Interviewer: The target is Immunity protein 50 from Paenibacillus: MNKYKALISDFDQAKRNFGYLTSFNLSRGTEIEGFQVTLQITLAQSTFDYGEQLSITFTGVKDLEVGQLTGLICWLYLDITDISKDQLEDIRFKVVEYENDIFSLYCSQIAFEIIGQELM

The starting design is a 94-residue minibinder: RDLEELLRGPMSPEVNAELYAHAEERLARVLGADEKLRRKYYNEIIVILVKQLGAVGASAAVIRSRERALRNLAYDDDPEGFIALAEEVLAQVN

This is the structural model for those sequences.
Amino acid sequence: MNKYKALISDFDQAKRNFGYLTSFNLSRGTEIEGFQVTLQITLAQSTFDYGEQLSITFTGVKDLEVGQLTGLICWLYLDITDISKDQLEDIRFKVVEYENDIFSLYCSQIAFEIIGQELM
Amino acid sequence: RDLEELLRGPMSPEVNAELYAHAEERLARVLGADEKLRRKYYNEIIVILVKQLGAVGASAAVIRSRERALRNLAYDDDPEGFIALAEEVLAQVN
């Protein structure tokens, strides 16, 4: 019903073709930025070449748990759930990688875009 | 040799034969595996097949098309469909 339902729907449509983890970038802001933790990942369409890639940025990250990231076969299966009704501070989303237990987190904001080529 | 070692190295006829054995072994176990193990097998089999397709000189477009079809079957957790397509690809590259 709101912008978050549309965001999750758009993500669910895109994630089917993007799963090969090619970058994992965690950063922490200073006091001026409220010590905000940001995770950016990039998912490719193929283990053969990158092709188009899905860039996902999670902002306001809390309770990040990370498993084994160094394996050759790192295809992520991500679920994003809107948990804003649970009233957990500024936490709005729960993100879980459920096939390999690669990571899970809570965050306040999610943005994504496709890099390289326009979708046809 | 283990799968990761084979995948990191260059292709040769011996490597290809070992990869074929790894793929067949996993395919034989897909129907009896629980969901988590099935998804692990799907991922491993797909990477094997992509490497073999590259080694036989398939174009990038063909490789991506085959990988996408296999990935869709894996995502939907359709083990019979996945096995059928994977066996077809194995026959083409060996």

Where do they meet?

Designer: Mostly on the target's loops. Binder helices 1 and 3 cover target Leu72 and Ile73, and helix 3 also reaches the acidic Glu99 and Asp101. Helix 4 runs past target Ser46 through Asp49, Trp75 and Arg16. All structures and outcomes here are predictions from modeled interfaces, not measurements.

Interviewer: What happens when the binder changes lysine 40 to arginine, asparagine 43 to aspartate and alanine 60 to arginine?

Designer: Lys40 has a backbone hydrogen bond to target Glu99, Asn43 rests on Ile73, and Ala60 grazes Phe48 and Asp49. Predicted affinity rises, making this the template, the design on which further substitutions build. Arg40 has no stable partner, but Asp43 hydrogen-bonds to target Tyr77, and Arg60 lies against Phe48 while salt-bridging Asp49. Either new attachment could explain the gain.

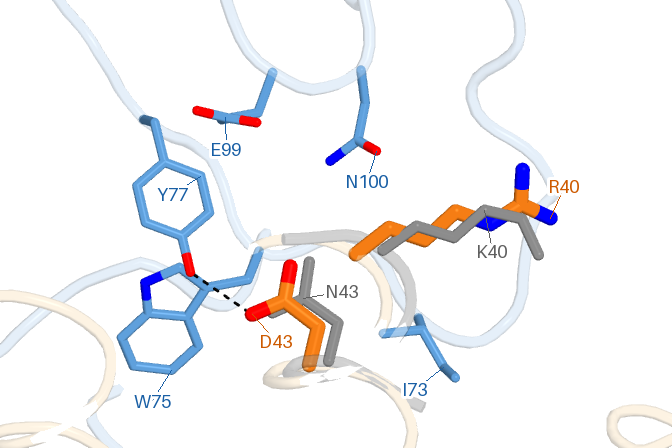
Asparagine 43 to aspartate and lysine 40 to arginine, old side chains gray and new orange, with target Ile73, Tyr77 and Glu99 in blue. The close-ups each come from a single predicted structure, whose polar contacts are dashed; some don't hold up in repeat predictions, and the text doesn't count them.

Interviewer: And glutamate 4 to leucine, leucine 7 to isoleucine and arginine 64 to asparagine?

Designer: Glu4 and Leu7 sit against target Leu72, while Arg64 engages Gln45, Ser46 and Asp49. Predicted affinity falls sharply, and no reliable pose emerges. A poorer fit around Leu72 is one possible cause.

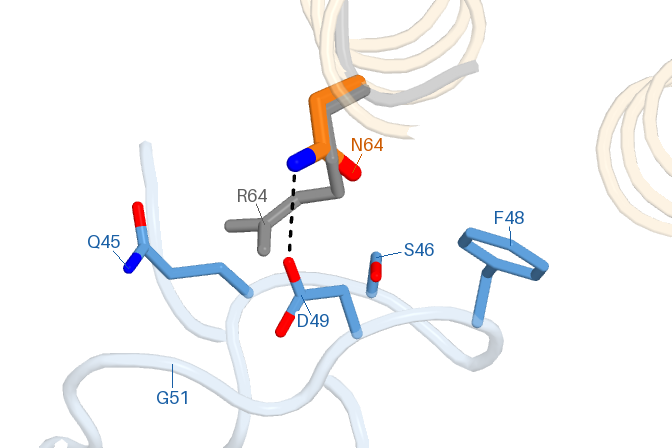
Arginine 64 to asparagine, near target Gln45, Ser46 and Asp49.

Interviewer: What about arginine 68 to valine with aspartate 76 to glutamate?

Designer: Arg68 hydrogen-bonds to target Asn17, and Asp76 salt-bridges Arg16. There is a large fall in predicted affinity, with the binder's placement uncertain. Valine lacks arginine's polar reach, and the longer glutamate may misplace its charge.

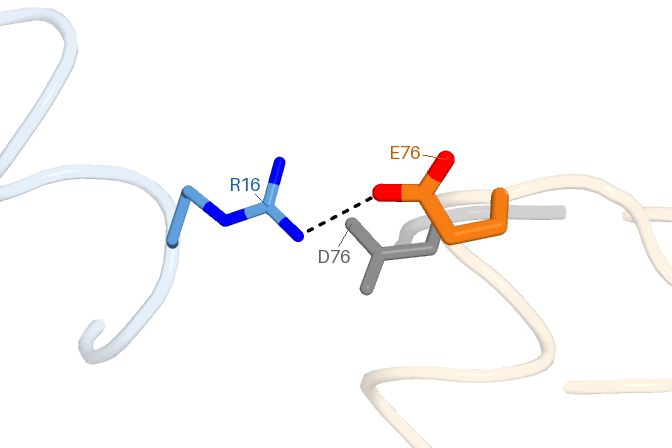
Aspartate 76 to glutamate, beside target Arg16.

Interviewer: Arginine 8 to leucine, lysine 36 to arginine and arginine 60 to lysine?

Designer: Arg8 touches target Leu72, Lys36 touches Glu99, and Arg60 holds Phe48 and Asp49. Predicted affinity falls. All three replacements keep their packing, but Lys60 lacks the salt bridge, and binder Arg64 leaves Ser46. Lysine may be too short to pair well with Asp49.

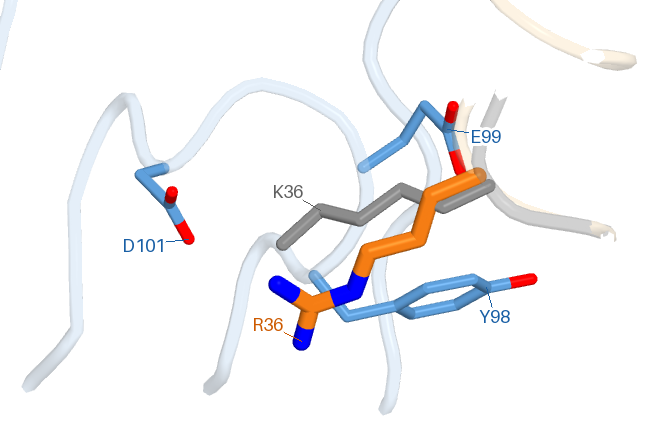
Lysine 36 to arginine, with target Tyr98, Glu99 and Asp101.

Interviewer: How about glutamate 4 to methionine, glutamate 44 to tryptophan and asparagine 72 to glutamine?

Designer: Glu4 and Glu44 lie on target Leu72 and Ile73 respectively, and Asn72 brushes Arg16 and Asn17. Predicted affinity falls steeply. Tryptophan might crowd the loop, but there is no trustworthy pose to show it.

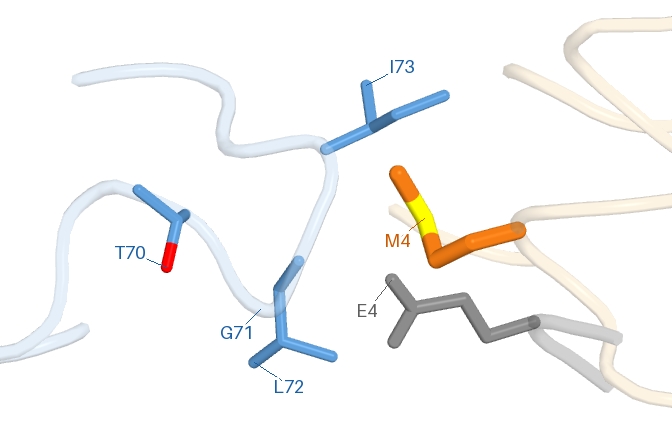
Glutamate 4 to methionine, near target Leu72 and Ile73.

Interviewer: What does arginine 64 to histidine do alone?

Designer: Arg64 hydrogen-bonds to target Gln45, touches Ser46 and salt-bridges Asp49. Predicted affinity holds about steady, and the template stays. His64 makes no lasting contact, so those interactions seem dispensable, perhaps because binder Arg60 also pairs with Asp49.

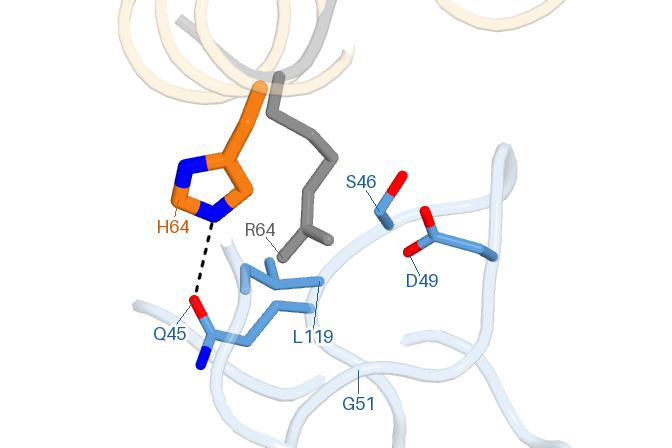
Arginine 64 to histidine, with target Gln45, Ser46 and Asp49.

Interviewer: And glutamate 4 to glutamine, arginine 60 to glutamate and arginine 71 to lysine?

Designer: Glu4 meets target Leu72, Arg60 meets Phe48 and Asp49, and Arg71 lies on Trp75 while hydrogen-bonding to Tyr77. Predicted affinity falls far, leaving no dependable pose. Glu60 would plausibly repel Asp49, though the other substitutions may contribute.

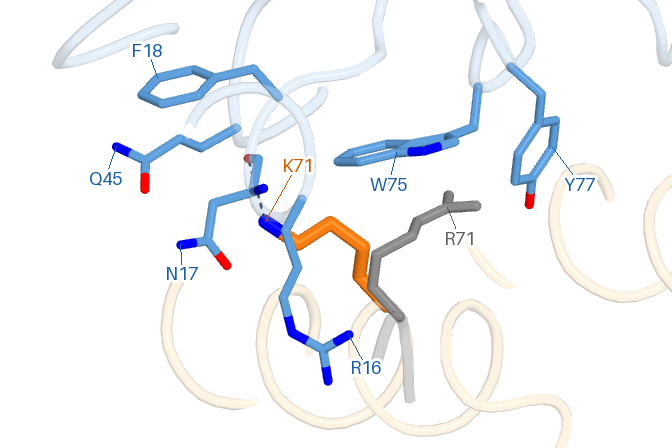
Arginine 71 to lysine, beside target Trp75 and Tyr77.

Interviewer: What about asparagine 72 to aspartate?

Designer: Asn72 only skims target Arg16 and Asn17. Predicted affinity rises, and Asp72 joins the template. It still hardly reaches Arg16, but binder Arg39 gains packing and a hydrogen bond with Tyr77, and Asp43 bonds to the backbone of target Trp75. Attraction to the positive Arg16 may help, though the residue's own contacts don't explain the gain.

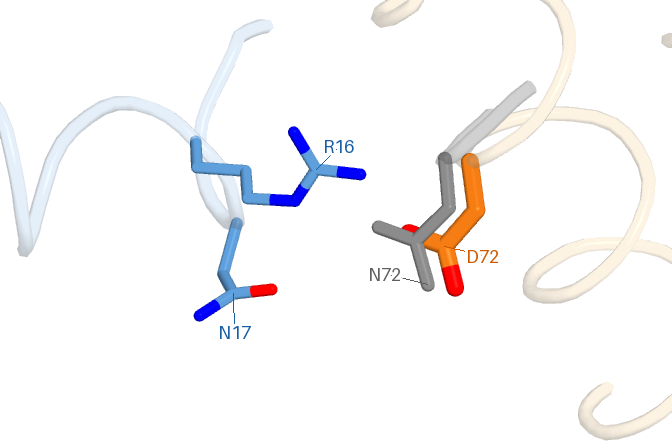
Asparagine 72 to aspartate, near target Arg16 and Asn17.

Interviewer: Valine 30 to isoleucine, aspartate 43 to asparagine and leucine 85 to glutamate?

Designer: Only Asp43 steadily contacts the target, at Cys74 and the Trp75 backbone. Here predicted affinity falls. Asn43 settles on Ile73 instead, and binder Arg39 loses its hydrogen bond to Tyr77. The carboxylate may organize this network, although the other substitutions could affect the fold.

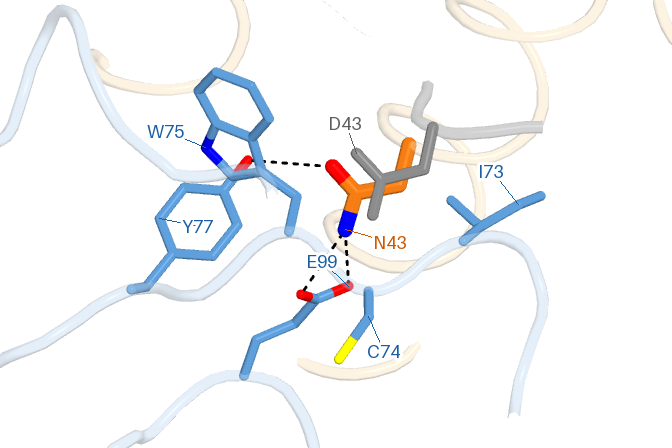
Aspartate 43 to asparagine, with target Ile73, Cys74 and Trp75.

Interviewer: How do asparagine 16 to histidine, isoleucine 63 to methionine and alanine 84 to arginine fare?

Designer: Ile63 rests on target Phe48, and the others have no regular partner. Predicted affinity rises, so all three carry forward. His16 and Arg84 stay off the target, while Met63 keeps Phe48, now joined by binder Arg64 and Glu67. Arg64 leaves Ser46, and Arg71 reaches target Tyr20. Flexible methionine may let the helix settle around the Phe48 ring, but its effect isn't isolated.

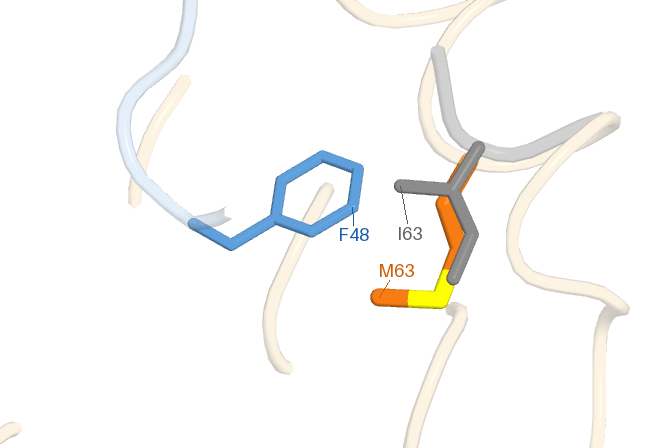
Isoleucine 63 to methionine, beside target Phe48.

Interviewer: And arginine 68 to lysine?

Designer: Arg68 hydrogen-bonds to target Asn17. Predicted affinity falls sharply. Lys68 keeps that bond, so the local contact doesn't explain it. Farther away, binder Asp43 trades Cys74 and Trp75 for Tyr77, and Arg39 loses its Tyr77 bond, suggesting that arginine helps seat the whole binder.

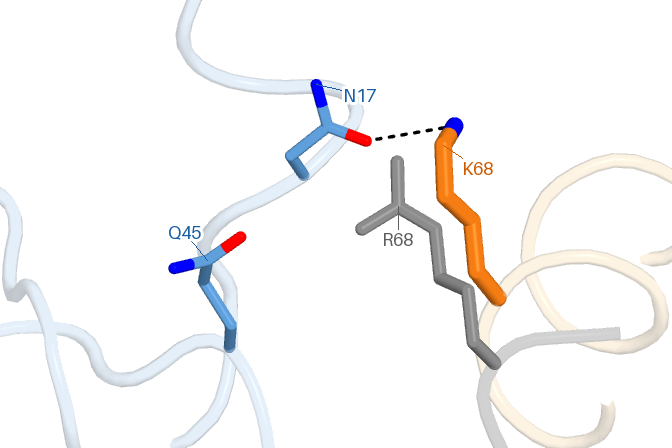
Arginine 68 to lysine, with target Asn17 and Gln45.

Interviewer: What about arginine 39 to tyrosine?

Designer: Arg39 lies against target Tyr77 and Glu99, hydrogen-bonding to the former. The substitution brings a fall in predicted affinity. Tyr39 keeps the packing without the bond, while binder Asp43 loses Cys74 and Arg71 loses Tyr20. A flexible, positive donor probably suits this spot beside an acid better.

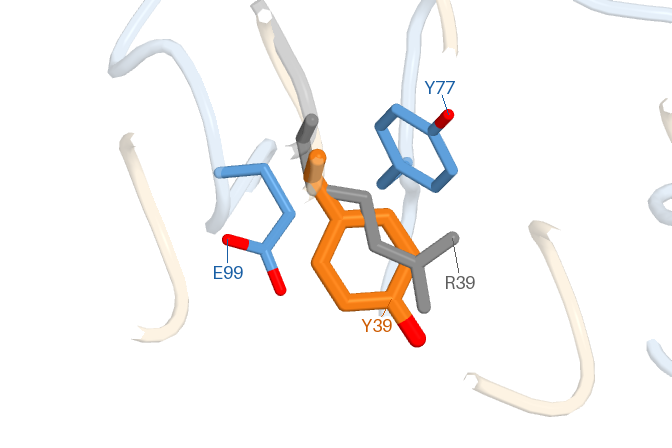
Arginine 39 to tyrosine, near target Tyr77 and Glu99.

Interviewer: Arginine 71 to valine with proline 79 to alanine?

Designer: Arg71 hydrogen-bonds to target Tyr20 and Tyr77 and leans on Tyr20 and Trp75, while Pro79 has no stable contact. Predicted affinity rises, and both substitutions enter the template. Val71 keeps the packing without the bonds, and Ala79 remains off the target. Among other shifts, binder Val47 gains Thr47 and Arg68 loses its Asn17 bond. A compact hydrophobic group may suit those rings, or replacing proline may ease helix 5.

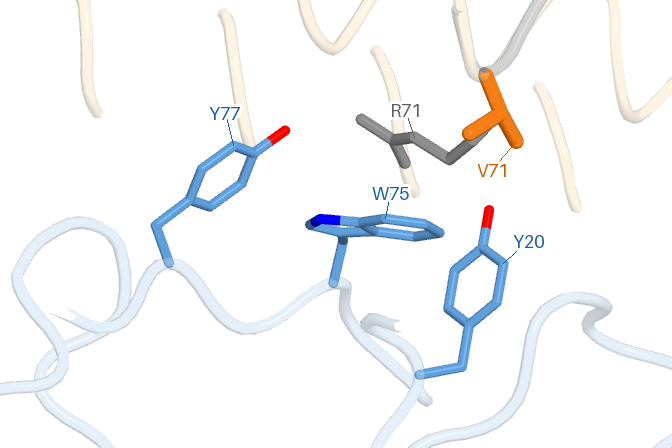
Arginine 71 to valine, with target Tyr20, Trp75 and Tyr77.

Interviewer: How about lysine 36 to asparagine, valine 47 to isoleucine and glutamate 67 to tyrosine?

Designer: Lys36 touches target Glu99 and salt-bridges Asp101, Val47 touches Thr47, and Glu67 hydrogen-bonds to Ser46 and Thr47. Predicted affinity falls heavily, with no convincing pose. Bulky tyrosine probably cannot reproduce glutamate's bonds, though all three substitutions could matter.

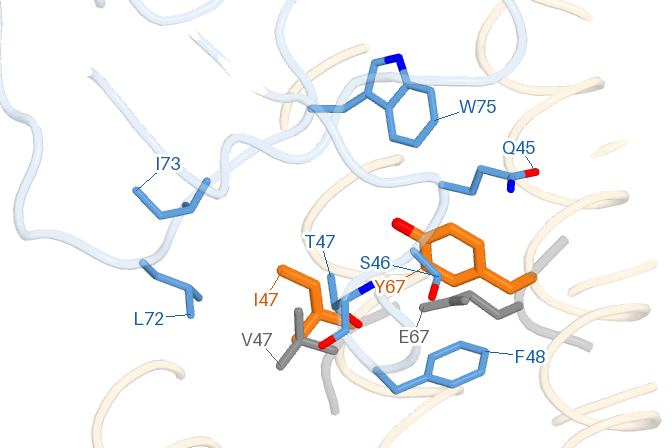
Glutamate 67 to tyrosine and valine 47 to isoleucine, near target Ser46, Thr47 and Phe48.

Interviewer: And glutamate 67 to aspartate with arginine 68 to isoleucine?

Designer: Glu67 holds target Ser46 and Thr47, and Arg68 now bonds to the Gln45 backbone. The fall in predicted affinity is large, and the pose unresolved. Both replacements may be too short for the loop, and isoleucine's side chain cannot hydrogen-bond.

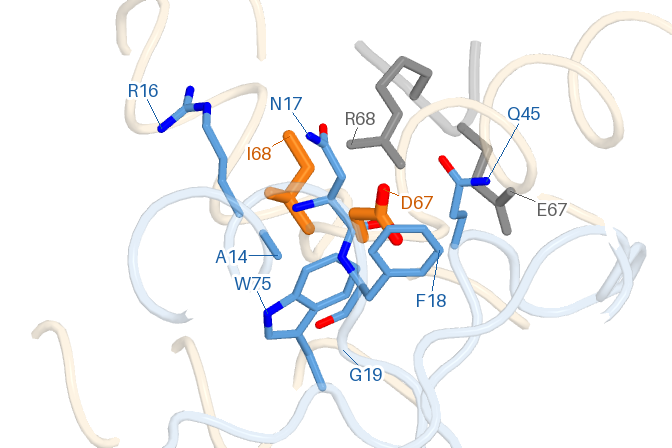
Glutamate 67 to aspartate and arginine 68 to isoleucine, overlaid on the template's pose near target Asn17, Gln45 and Trp75.

Interviewer: What about glutamate 4 to isoleucine, alanine 74 to leucine and tyrosine 75 to phenylalanine?

Designer: Glu4 touches target Leu72 and bonds to its backbone, Ala74 grazes Tyr77, and binder Tyr75 rests on target Arg16, Trp75 and Tyr77. Predicted affinity falls steeply. Ile4 and Leu74 find no steady partners, binder Leu7 loses Leu72, and Phe75 sits against Tyr77, Glu99 and Asn100. The binder appears to shift, loosening helix 1.

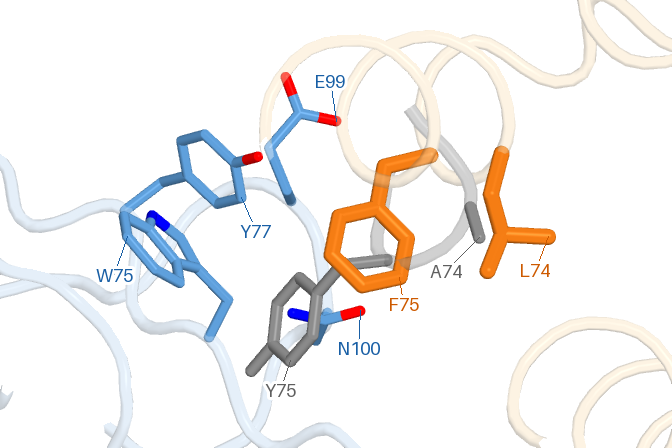
Tyrosine 75 to phenylalanine and alanine 74 to leucine, with the old binder overlaid on the new pose near target Tyr77, Glu99 and Asn100.

Interviewer: Which design is best overall?

Designer: The template carrying Arg40, Asp43, Arg60, Asp72, His16, Met63, Arg84, Val71 and Ala79: RDLEELLRGPMSPEVHAELYAHAEERLARVLGADEKLRRRYYDEIIVILVKQLGAVGASRAVMRSRERALVDLAYDDDAEGFIRLAEEVLAQVN

Its predicted affinity is far above the starting design's, and its interface is confidently modeled.

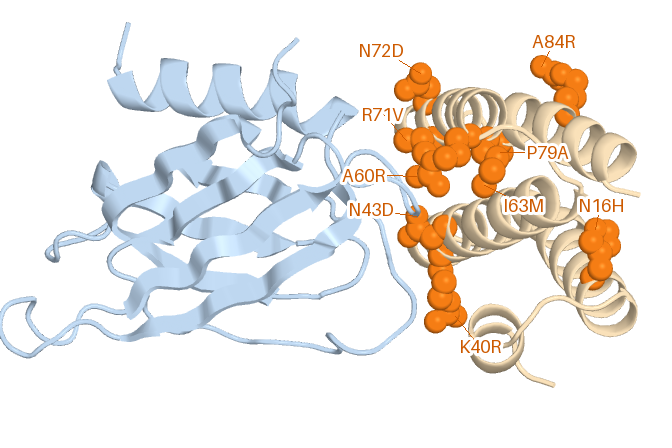
The whole final complex, target pale blue and binder pale orange, with side chains that differ from the start as orange spheres.

Interviewer: So what does this target want from a binder?

Designer: Along target Gln45 through Asp49, the predictions favor glutamate at binder position 67 for hydrogen bonds, arginine at 60 for packing and a salt bridge, and hydrophobic groups at 50 and 63 around Phe48. Around target Tyr20, Trp75 and Tyr77, they favor hydrogen bonds from Arg39 and Asp43, with packing from Val71 and Tyr75. Acids at binder 72 and 76 suit target Arg16, Lys36 complements Asp101, and Glu4 and Leu7 cover Leu72. Position 64 tolerates histidine.

The predictions argue most directly against replacing Arg68 with lysine or Arg39 with tyrosine. Every design that replaces Glu4, Asp43, Arg60 or Glu67 also falls in predicted affinity, though always alongside other substitutions. Even swaps that preserve charge deserve caution, since reach and hydrogen-bond geometry seem to matter too.